The target is photosystem I assembly protein Ycf3, from Archaea.

Target sequence: MNNKEKVLLHKGMDKVKRMEFLDALEIFERVLTMNPQIPDAWNNKGVALFRLGRPEEALECYARAQEIEPENLDALRNRAFVLRSLGRMEEALETYDTVLQKGGDAIDLESTAFVLTALGRLEEAINCLLLARDKAPLDRFETEIEQLKGMIEQKRSEADSVPGESSADEENSEGKE

Starting antibody Fv, with each chain numbered sequentially: VH: QVQLVQSGAEVKKPGSSVKVSCKASGGSISSNSVSWVRQAPGQGLEWMGWIYPDNGKVNYAQKFQGRVIITADESSNTAYMELNSLKSEDTAVYYCAKIDFTASFKSKKSKIKYDVIWGQGTMVTVSS VL: DIVLTQTPLSLPVSLGDQASISCRSSQSLEDKDGRISLHWYLQKPGQSPKLLIYKASNRASGVPDRFSGSGSGTDFTLKISRVEAEDLGVYFCSQDYGGKSVTFGAGTKLELK

A model of the two together, with the target as the first chain:
């Protein structure tokens, strides 16, 4: 990356920081016309596109950033967040699994728990947050765990109030754990 | 694979201070908490404290409160432990350690590979 | 502070023997989520400690099946089904209950008779 490309990249990143996303997008398009092999330019173009309400184009940009720099966790995190915003939770989970296989942090585990919760996998979400607690001393994980326990208890109460329903006990008693 | 490499052995006089470094490679020092543990010759393990480098939160063992300072520098990917007012009973090997695991939630049964990575240890000798 | 008491402090064995090491905690190490904050390490001469068992019963990455951990509440056991020469060294239990402090047992030296 030459000095001209560096200057334009930093100018575009300054526009992102100032929330001037249309201007930022134009700058990153210029940078990528000059040199399409700049992962930070692709990643920041994706951020600008997402903020402009163009999430599918943002996903394409993150894919290009990852192709250039496969170990770039930021592009994967951004992809997963956009997928969450689109309700594409299974794809978000796949993307977070890739992050976690590369040694993700407690925030990545928290994000994974959110996706598991949206998929109805509440016990797995609790286990995910317990792992996040092992990585980082953040008090909010306790609150999130208790909220998930409450959701499980609410579902159990609703199942118990259905006439003739008893299948939950069988599933729990088989040691599916 | 995270690896932790510590600074070299030191010989110190009583009343002085020592600062041991712990540099991470193959991963970020900030990915989780870093603990410091010491072991006097022929003795057991004694936890000194931990730091969470992401926000700088520390927690010290009460025995070392007021004498130990644990810090981290993300730009150099290094954690530090400083022990002040050294005494002969501070003669020990000093270790850094951190949790290292990978996880997958793709299938209903999560897969976890869990370990604790230790530095090689730093011998600190305090003698007159 | 939570005190961990290991027994025995020295355990002479022959290769191929079963070995059993006890760790007793001054208070329960089981939290409100059912997680047990008790771990086992092996330290071979001249080496850093190595994790064997985490959260009472889970083998760490790469640890052979001959190692197993069990227990709940205050009483915990590490078992080695068939002692090999590479298993000789000092075994420590540790606790990190509540995430605020860590303590270690005094250690159990596994050595040849």
């Amino acid at each position: 990356m030459n000095n001209k490309e560096k200057v334009l990249l930093h100018k575009g990143m300054d526009k992102v920081k100032r929330m001037e996303f249309l201007d930022a997008l134009e700058i990153f398009e210029r940078v990528l016309t000059m040199n399409p092999q700049i992962p930070d330019a692709w990643n920041n173009k994706g951020v600008a596109l997402f903020r402009l309400g163009r999430p599918e184009e943002a996903l394409e940009c993150y894919a290009r950033a990852q192709e250039i720099e496969p170990e770039n966790l930021d592009a994967l995190r951004n992809r997963a967040f956009v997928l969450r915003s689109l309700g594409r939770m299974e794809e978000a989970l796949e993307t977070y699994d890739t992050v976690l296989q590369k040694g993700g942090d407690a925030i990545d585990l928290e994000s994974t728990a959110f996706v598991l919760t949206a998929l109805g996998r509440l016990e797995e979400a609790i286990n995910c947050l317990l792992l996040a607690r092992d990585k980082a001393p953040l008090d909010r994980f306790e609150t999130e765990i208790e909220q998930l326990k409450g959701m499980i208890e609410q579902k159990r109460s609703e199942a118990d109030s259905v006439p003739g329903e008893s299948s939950a006990d069988e599933e729990n008693s088989e040691g599916k754990e | 694979q995270v690896q932790l490499v510590q600074s070299g052995a030191e010989v110190k006089k009583p009343g002085s201070s020592v600062k041991v470094s712990c540099k991470a490679s193959g991963g970020s020092i900030s990915s989780n908490s870093v603990s410091w543990v010491r072991q006097a010759p022929g003795q057991g393990l004694e936890w000194m404290g931990w730091i969470y480098p992401d926000n700088g939160k520390v927690n010290y063992a009460q025995k070392f409160q007021g004498r130990v300072i644990i810090t981290a520098d993300e730009s150099s990917n290094t954690a530090y432990m400083e022990l002040n007012s050294l005494k002969s009973e501070d003669t020990a090997v000093y270790y850094c350690a951190k949790i290292d695991f990978t996880a997958s939630f793709k299938s209903k049964k999560s897969k976890i590979k869990y370990d604790v990575i230790w530095g090689q240890g730093t011998m600190v000798t305090v003698s007159s | 502070d939570i005190v961990l008491t290991q027994t025995p402090l020295s355990l002479p064995v022959s290769l191929g023997d079963q070995a059993s090491i006890s760790c007793r905690s001054s208070q329960s190490l089981e939290d409100k989520d059912g997680r047990i904050s008790l771990h086992w390490y092996l330290q071979k001469p001249g080496q850093s400690p190595k994790l064997l068992i985490y959260k009472a019963s889970n083998r760490a990455s790469g640890v052979p099946d001959r190692f197993s951990g069990s227990g709940s509440g205050t009483d915990f056991t590490l078992k080695i089904s068939r002692v090999e020469a590479e298993d000789l060294g000092v075994y420590f239990c540790s606790q990190d209950y509540g995430g605020k402090s860590v303590t270690f047992g005094a250690g159990t030296k596994l050595e040849l008779k």

Every structure and binding outcome here is a computational prediction, not a measurement.

## Round 1: heavy 54

Heavy Asp54, in CDR-H2, has no consistent contact with the target. Would the Asp54Ser variant be predicted to bind less well than the starting design?

Result: No, comparable binding is predicted, and the starting design remains the current lead. Serine makes no consistent contact either, so the charge here probably matters little. Elsewhere, heavy Lys106 loses its salt bridge to target Glu94.

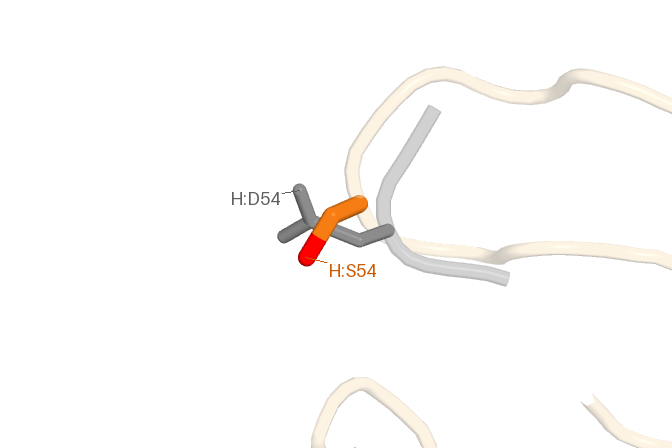
Heavy Asp54Ser, with the old side chain gray and the new one orange; target residues, blue in the close-ups, are too distant to appear here. Each close-up shows one of several predicted models, with close polar atoms joined by dashes; the discussion ignores those that don't recur across predictions.

## Round 2: heavy 52, 105, 107 and 114

The heavy chain takes Tyr52Phe, Phe105Trp, Ser107Asp and Tyr114Arg. Tyr52 rests on target Ala136 and Pro137. In CDR-H3, Phe105 nestles among target Leu100, Thr112, Leu116 and Cys128, Ser107 hydrogen-bonds through backbone to target Arg121, and Tyr114 grazes target Asp134. Is this variant expected to bind worse?

Result: Yes, worse in the prediction, and it is dropped. No reliable binding pose emerges. Tryptophan may crowd the hydrophobic patch, but no single mutation can be blamed.

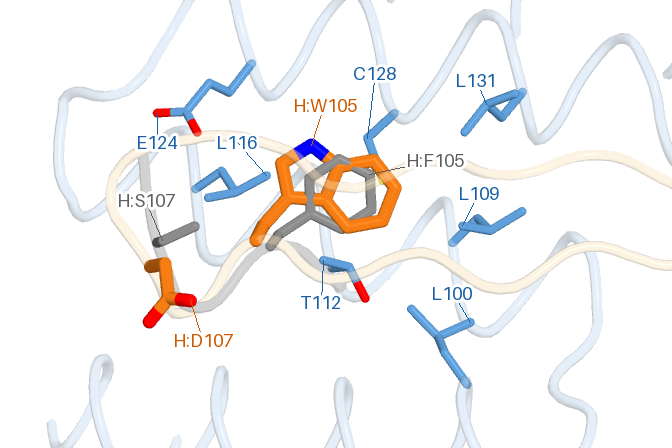
Heavy Phe105Trp and Ser107Asp, with target Leu100, Thr112, Leu116, Glu124 and Cys128.

## Round 3: heavy 114 and light 33

Heavy Tyr114Asn replaces the ring grazing target Asp134. Light Asp33Trp replaces a CDR-L1 residue that touches target Leu130 and forms salt bridges with target Arg133 and Lys149. True or false: this variant would outperform the current lead in predicted binding?

Result: False, it is predicted to underperform by a wide margin and is discarded. Again the pose is uncertain. A bulky ring among charged residues could be costly, as could losing the tyrosine.

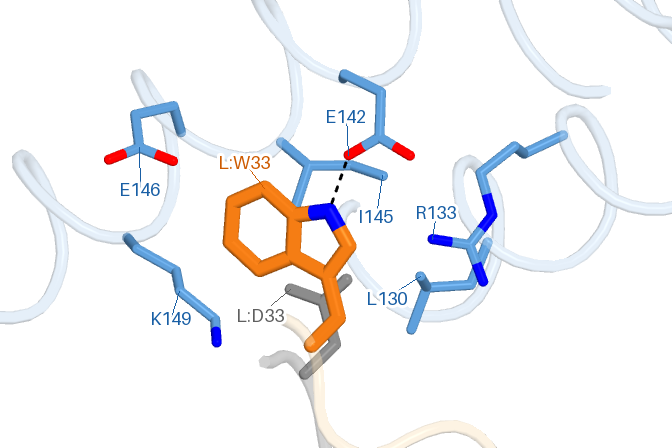
Light Asp33Trp, with target Leu130, Arg133, Glu142, Glu146 and Lys149.

## Round 4: light 35

Light Arg35, in CDR-L1, lies against target Leu130 and forms a salt bridge with target Asp134. What does Arg35Gln do to the modelled interaction?

Result: It tightens the predicted interaction, and this variant becomes the current lead. Glutamine keeps the Leu130 contact without the salt bridge, and heavy Tyr114 now packs against target Leu131. Light Lys55 already pairs with Asp134, so a second positive charge, near target Arg133, may have cost more than it gave.

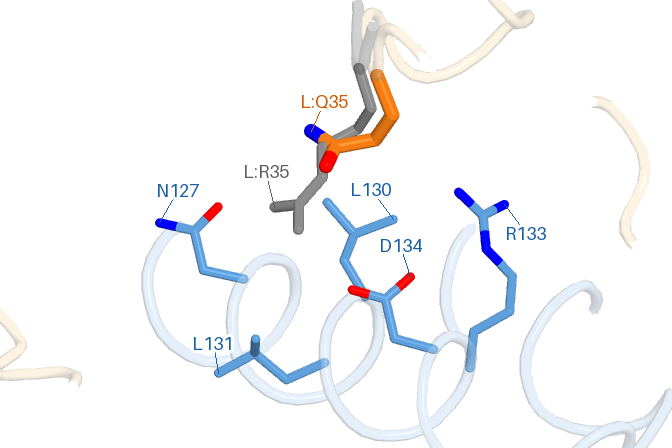
Light Arg35Gln, with target Leu130, Leu131, Arg133 and Asp134.

## Round 5: heavy 108

Heavy Lys108, in CDR-H3, only brushes target Arg121 and Glu124. Would weaker binding be predicted for Lys108His?

Result: No, comparable binding is expected, so the lead stands. Histidine leans on Arg121, while heavy Tyr114 loses its contact with target Leu131. These small changes may cancel.

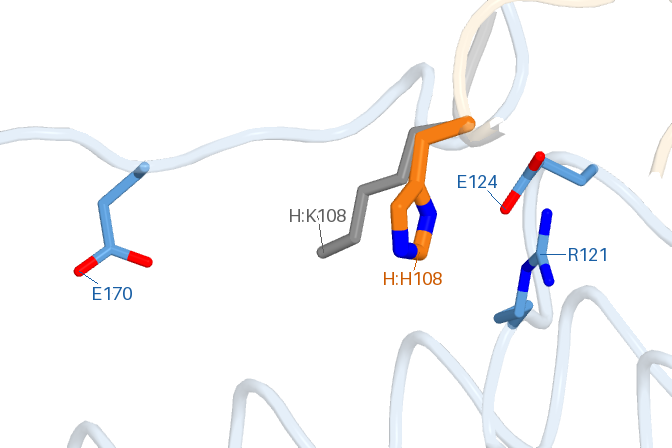
Heavy Lys108His, with target Arg121 and Glu124.

## Round 6: heavy 105 and light 99

Heavy Phe105Ile changes the ring on the hydrophobic patch around target Leu116. Light Gly99Arg adds a side chain at a CDR-L3 position with no regular contact. Is this variant predicted to bind worse?

Result: No, about equally in the model, and neither mutation is kept. Ile105 touches target Leu93, Asp97, Leu100 and Thr112 but misses Leu116 and Cys128, and heavy Ser104 and Ser107 lose hydrogen bonds. Arg99 forms a salt bridge with target Glu142 while lying against the like-charged target Arg133. Gains and losses may balance.

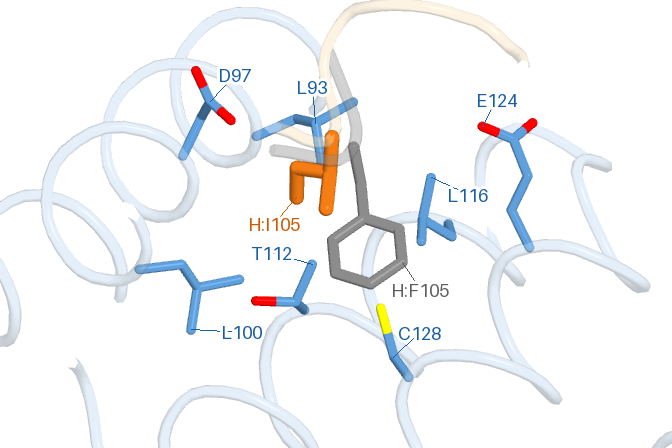
Heavy Phe105Ile, with target Leu93, Asp97, Leu100, Thr112, Leu116 and Cys128.

## Round 7: heavy 52

In the current lead, heavy Tyr52 covers the target loop of Ala136, Pro137 and Leu138. True or false: the Tyr52Phe variant would be predicted to bind better?

Result: False, it is expected to bind less well, so tyrosine stays. Phenylalanine retains only Pro137, and heavy Ile99 loses touch with target Asp134. The hydroxyl makes no identified hydrogen bond to the target, but it may extend the ring's reach or help position it.

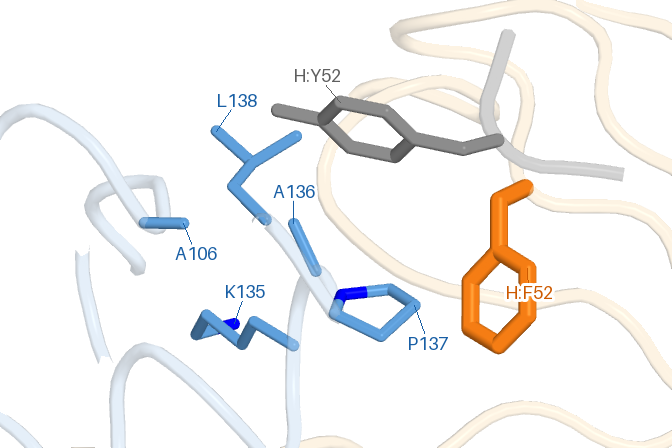
Heavy Tyr52Phe, with target Ala136, Pro137 and Leu138.

## Round 8: heavy 31 and 102, light 30 and 99

Heavy Ser31Asn and Thr102Ile come with light Glu30Val and Gly99Arg. Ser31, in CDR-H1, skims target Asp105, Ala106 and Lys135, and Thr102 rests on target Gln101. Neither light residue has a lasting contact. What do these mutations do to the computed interaction?

Result: They tighten it in the prediction, and all four enter the lead. Asn31 hydrogen-bonds to Asp105 and, backbone to backbone, to Ala106. Ile102 stays on Gln101, Val30 remains out of contact, and Arg99 again pairs with target Glu142. Heavy Tyr114 gains a hydrogen bond to target Asp134. The added polar contacts plausibly help, though the credit cannot be divided.

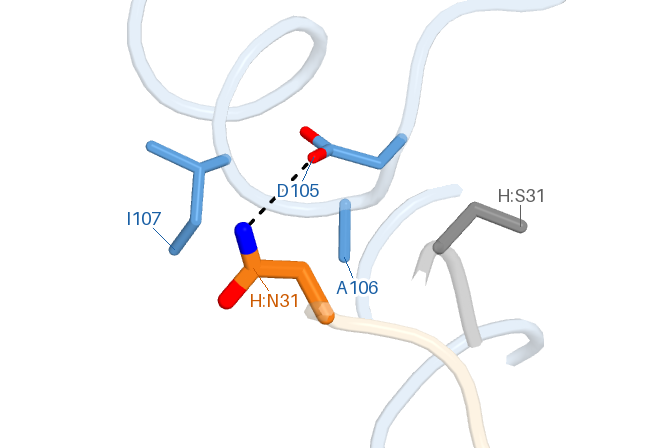
Heavy Ser31Asn, with the old binder laid onto the new pose, beside target Asp105, Ala106 and Ile107.

## Round 9: heavy 54 and 103

Heavy Asp54Ser, at a position out of contact, accompanies heavy Ala103Val. Ala103 only lightly meets target Asp97, Leu100 and Gln101. Would this variant be expected to bind less well?

Result: No, better binding is predicted, and both mutations carry forward. Val103 packs against target Leu131 and makes a backbone hydrogen bond to Gln101, although heavy Phe105 loses target Leu100. Ser54 still makes no contact and was neutral alone in an earlier lead, so valine's extra hydrophobic bulk is the likelier cause.

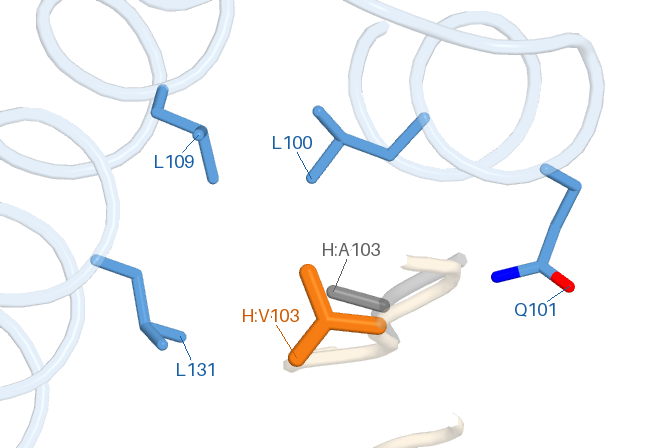
Heavy Ala103Val, with target Leu100, Gln101, Leu109 and Leu131.

## Round 10: light 33

Light Asp33 pairs with target Arg133 and Lys149 but also sits near the like-charged target Glu142 and Glu146. Is the Asp33His variant predicted to bind worse?

Result: No, the computed binding is about equal, and aspartate stays. Histidine hydrogen-bonds to Glu142 and Lys149 and packs against target Leu130 and Ile145. These contacts and the relief of repulsion probably offset the lost salt bridges.

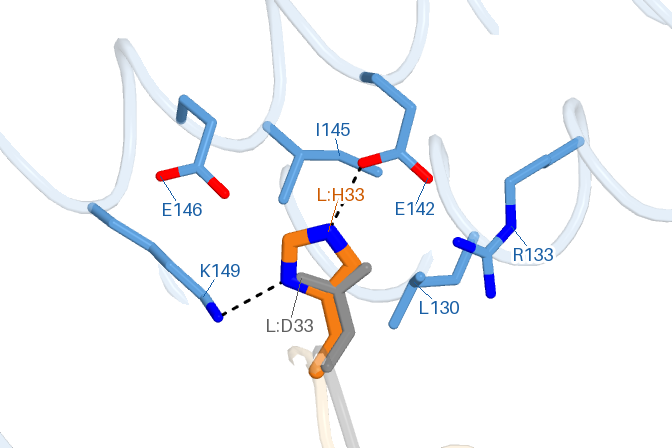
Light Asp33His, with target Leu130, Arg133, Glu142, Ile145, Glu146 and Lys149.

## Round 11: heavy 99 and 101

Heavy Ile99Phe and Phe101Tyr both enlarge CDR-H3 residues. Ile99 touches target Asp134, and Phe101 lies against target Leu109, Leu131 and Lys135. True or false: this variant would be expected to outperform the current lead?

Result: False, it would underperform according to the model, and is set aside. Phe99 hardly reaches the target. Tyr101 leaves Leu109 and hydrogen-bonds to Asp134, while heavy Tyr114 loses both Asp134 and Leu131. The new hydroxyl may compete with Tyr114, or the larger residue at 99 may disturb the loop.

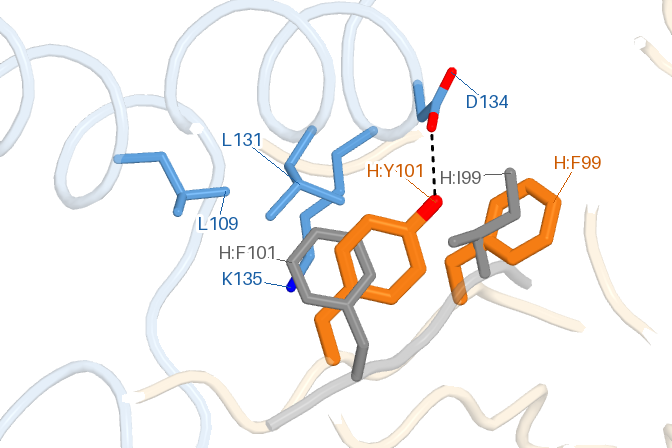
Heavy Phe101Tyr and Ile99Phe, with target Leu109, Leu131, Asp134 and Lys135.

## Round 12: light 99

Light Arg99 lies alongside target Arg133. What does Arg99His do to the modelled interaction?

Result: Nothing notable; the predicted interaction holds and the lead is unchanged. Histidine hydrogen-bonds to Arg133 and touches target Pro137, which heavy Tyr52 lets go. A full positive charge seems unnecessary here.

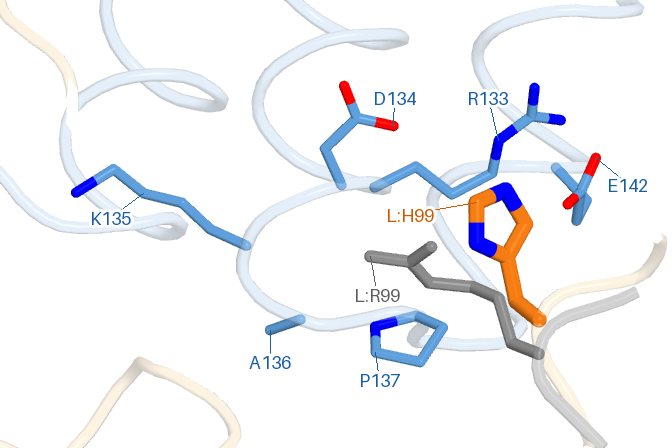
Light Arg99His, with target Arg133, Asp134, Pro137 and Glu142.

## Round 13: heavy 101, 105 and 112, light 33

Heavy Phe101Ile, Phe105Ile and Ile112Val join light Asp33His. Phe101 and Ile112 share target Leu131, Phe105 covers target Thr112, Leu116 and Cys128, and Asp33 bridges target Arg133 and Lys149. Would weaker binding be predicted for this variant?

Result: No, comparable binding is expected, and none of the mutations is adopted. Ile101 and Val112 keep Leu131, Ile105 shifts to target Leu93 and Asp97, and His33 repeats its hydrogen bonds to target Glu142 and Lys149. Heavy Val103 picks up target Leu100, so repacking may compensate for the smaller side chains.

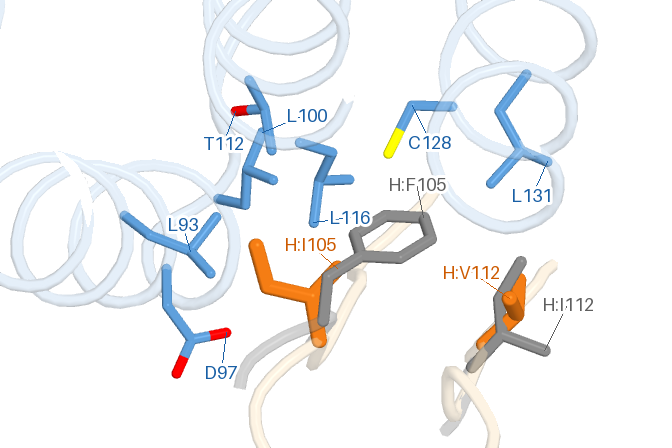
Heavy Phe105Ile and Ile112Val, with target Leu93, Asp97, Leu116, Cys128 and Leu131.

## Round 14: heavy 32

Heavy Asn32, in CDR-H1, rests against target Lys135. Is the Asn32Ala variant expected to bind worse?

Result: No, it is predicted to bind better and takes over as the lead. Alanine keeps the Lys135 contact, while heavy Asn31 moves its hydrogen bond from target Asp105 to the backbone of target Gly103. The contacts do not clearly explain the gain; a smaller side chain may let the loop settle.

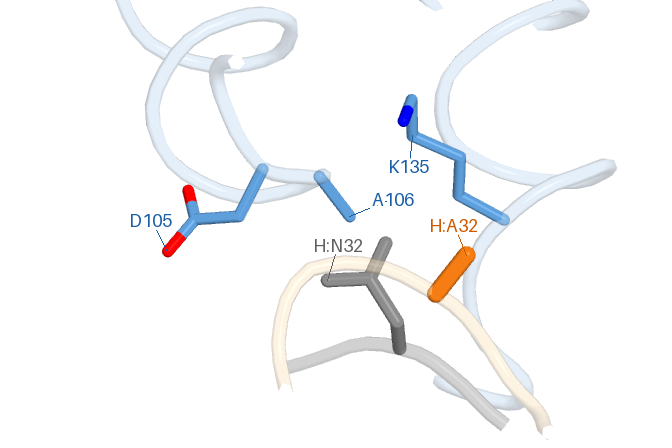
Heavy Asn32Ala, with target Asp105, Ala106 and Lys135.

## Round 15: heavy 105, 111 and 112, light 99

Heavy Phe105Ile, Lys111His and Ile112Val come with light Arg99His. Phe105 occupies the patch around target Leu116, Lys111 has no persistent contact, Ile112 touches target Leu131, and Arg99 pairs with target Glu142. True or false: this variant would outperform the current lead in computed binding?

Result: False, it is predicted to underperform and is not kept. Ile105 again moves to target Leu93 and Asp97, Val112 keeps Leu131, and His111 stays out of contact. His99 trades the salt bridge for a hydrogen bond to target Asp134. Heavy Val103, Ser104 and Ser107 lose hydrogen bonds, suggesting a less secure CDR-H3. All but Lys111His appeared in earlier ties, so the cause may be that mutation, the combination or the changed lead.

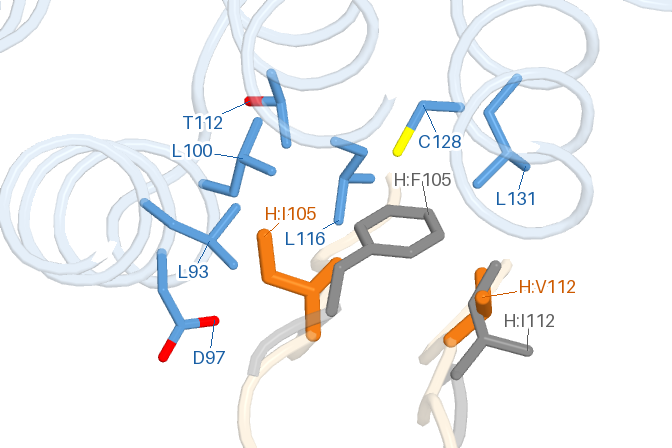
Heavy Phe105Ile and Ile112Val, with target Leu93, Asp97, Thr112, Leu116, Cys128 and Leu131.

## What the predictions favor

The best design comes from round 14, with a confidently modelled interface and far better predicted binding than the start. It carries heavy Ser31Asn, Asn32Ala, Asp54Ser, Thr102Ile and Ala103Val, and light Glu30Val, Arg35Gln and Gly99Arg.

Final design: VH: QVQLVQSGAEVKKPGSSVKVSCKASGGSISNASVSWVRQAPGQGLEWMGWIYPSNGKVNYAQKFQGRVIITADESSNTAYMELNSLKSEDTAVYYCAKIDFIVSFKSKKSKIKYDVIWGQGTMVTVSS VL: DIVLTQTPLSLPVSLGDQASISCRSSQSLVDKDGQISLHWYLQKPGQSPKLLIYKASNRASGVPDRFSGSGSGTDFTLKISRVEAEDLGVYFCSQDYGRKSVTFGAGTKLELK

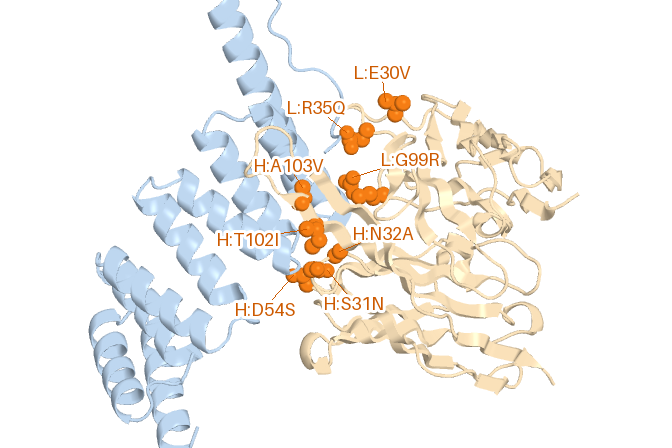
The final complex, with the target pale blue, the binder pale orange and the side chains that differ from the start as orange spheres.

On the target's helices, the predictions favor a hydrophobic CDR-H3. Heavy Phe101, Val103, Ile112 and Tyr114 gather around target Leu131, and heavy Phe105 covers target Thr112, Leu116 and Cys128. Isoleucine at 105 can be tolerated but never features in an improvement. Hydrogen bonds to target Asp97, Gln101 and Arg121 appear to steady this loop.

Around target residues 135 to 138, they favor small alanine at heavy 32 and aromatic rings at heavy 50 and 52, with tyrosine preferred at 52. Polar heavy Asn31 suits the neighboring target loop at Gly103 and Asp105.

The mixed charges of target Arg133, Asp134, Glu142, Glu146 and Lys149 suit polar light-chain partners: Asp31, Lys32 and Lys55, aspartate or histidine at 33, arginine or histidine at 99, and neutral glutamine at 35.

The predictions argue against removing the hydroxyl of heavy Tyr52, and against keeping light Arg35 just for its salt bridge. With less certainty, because these changes came in groups, they also discourage replacing heavy Tyr114, enlarging heavy 99 and 101 together, and placing tryptophan at heavy 105 or light 33.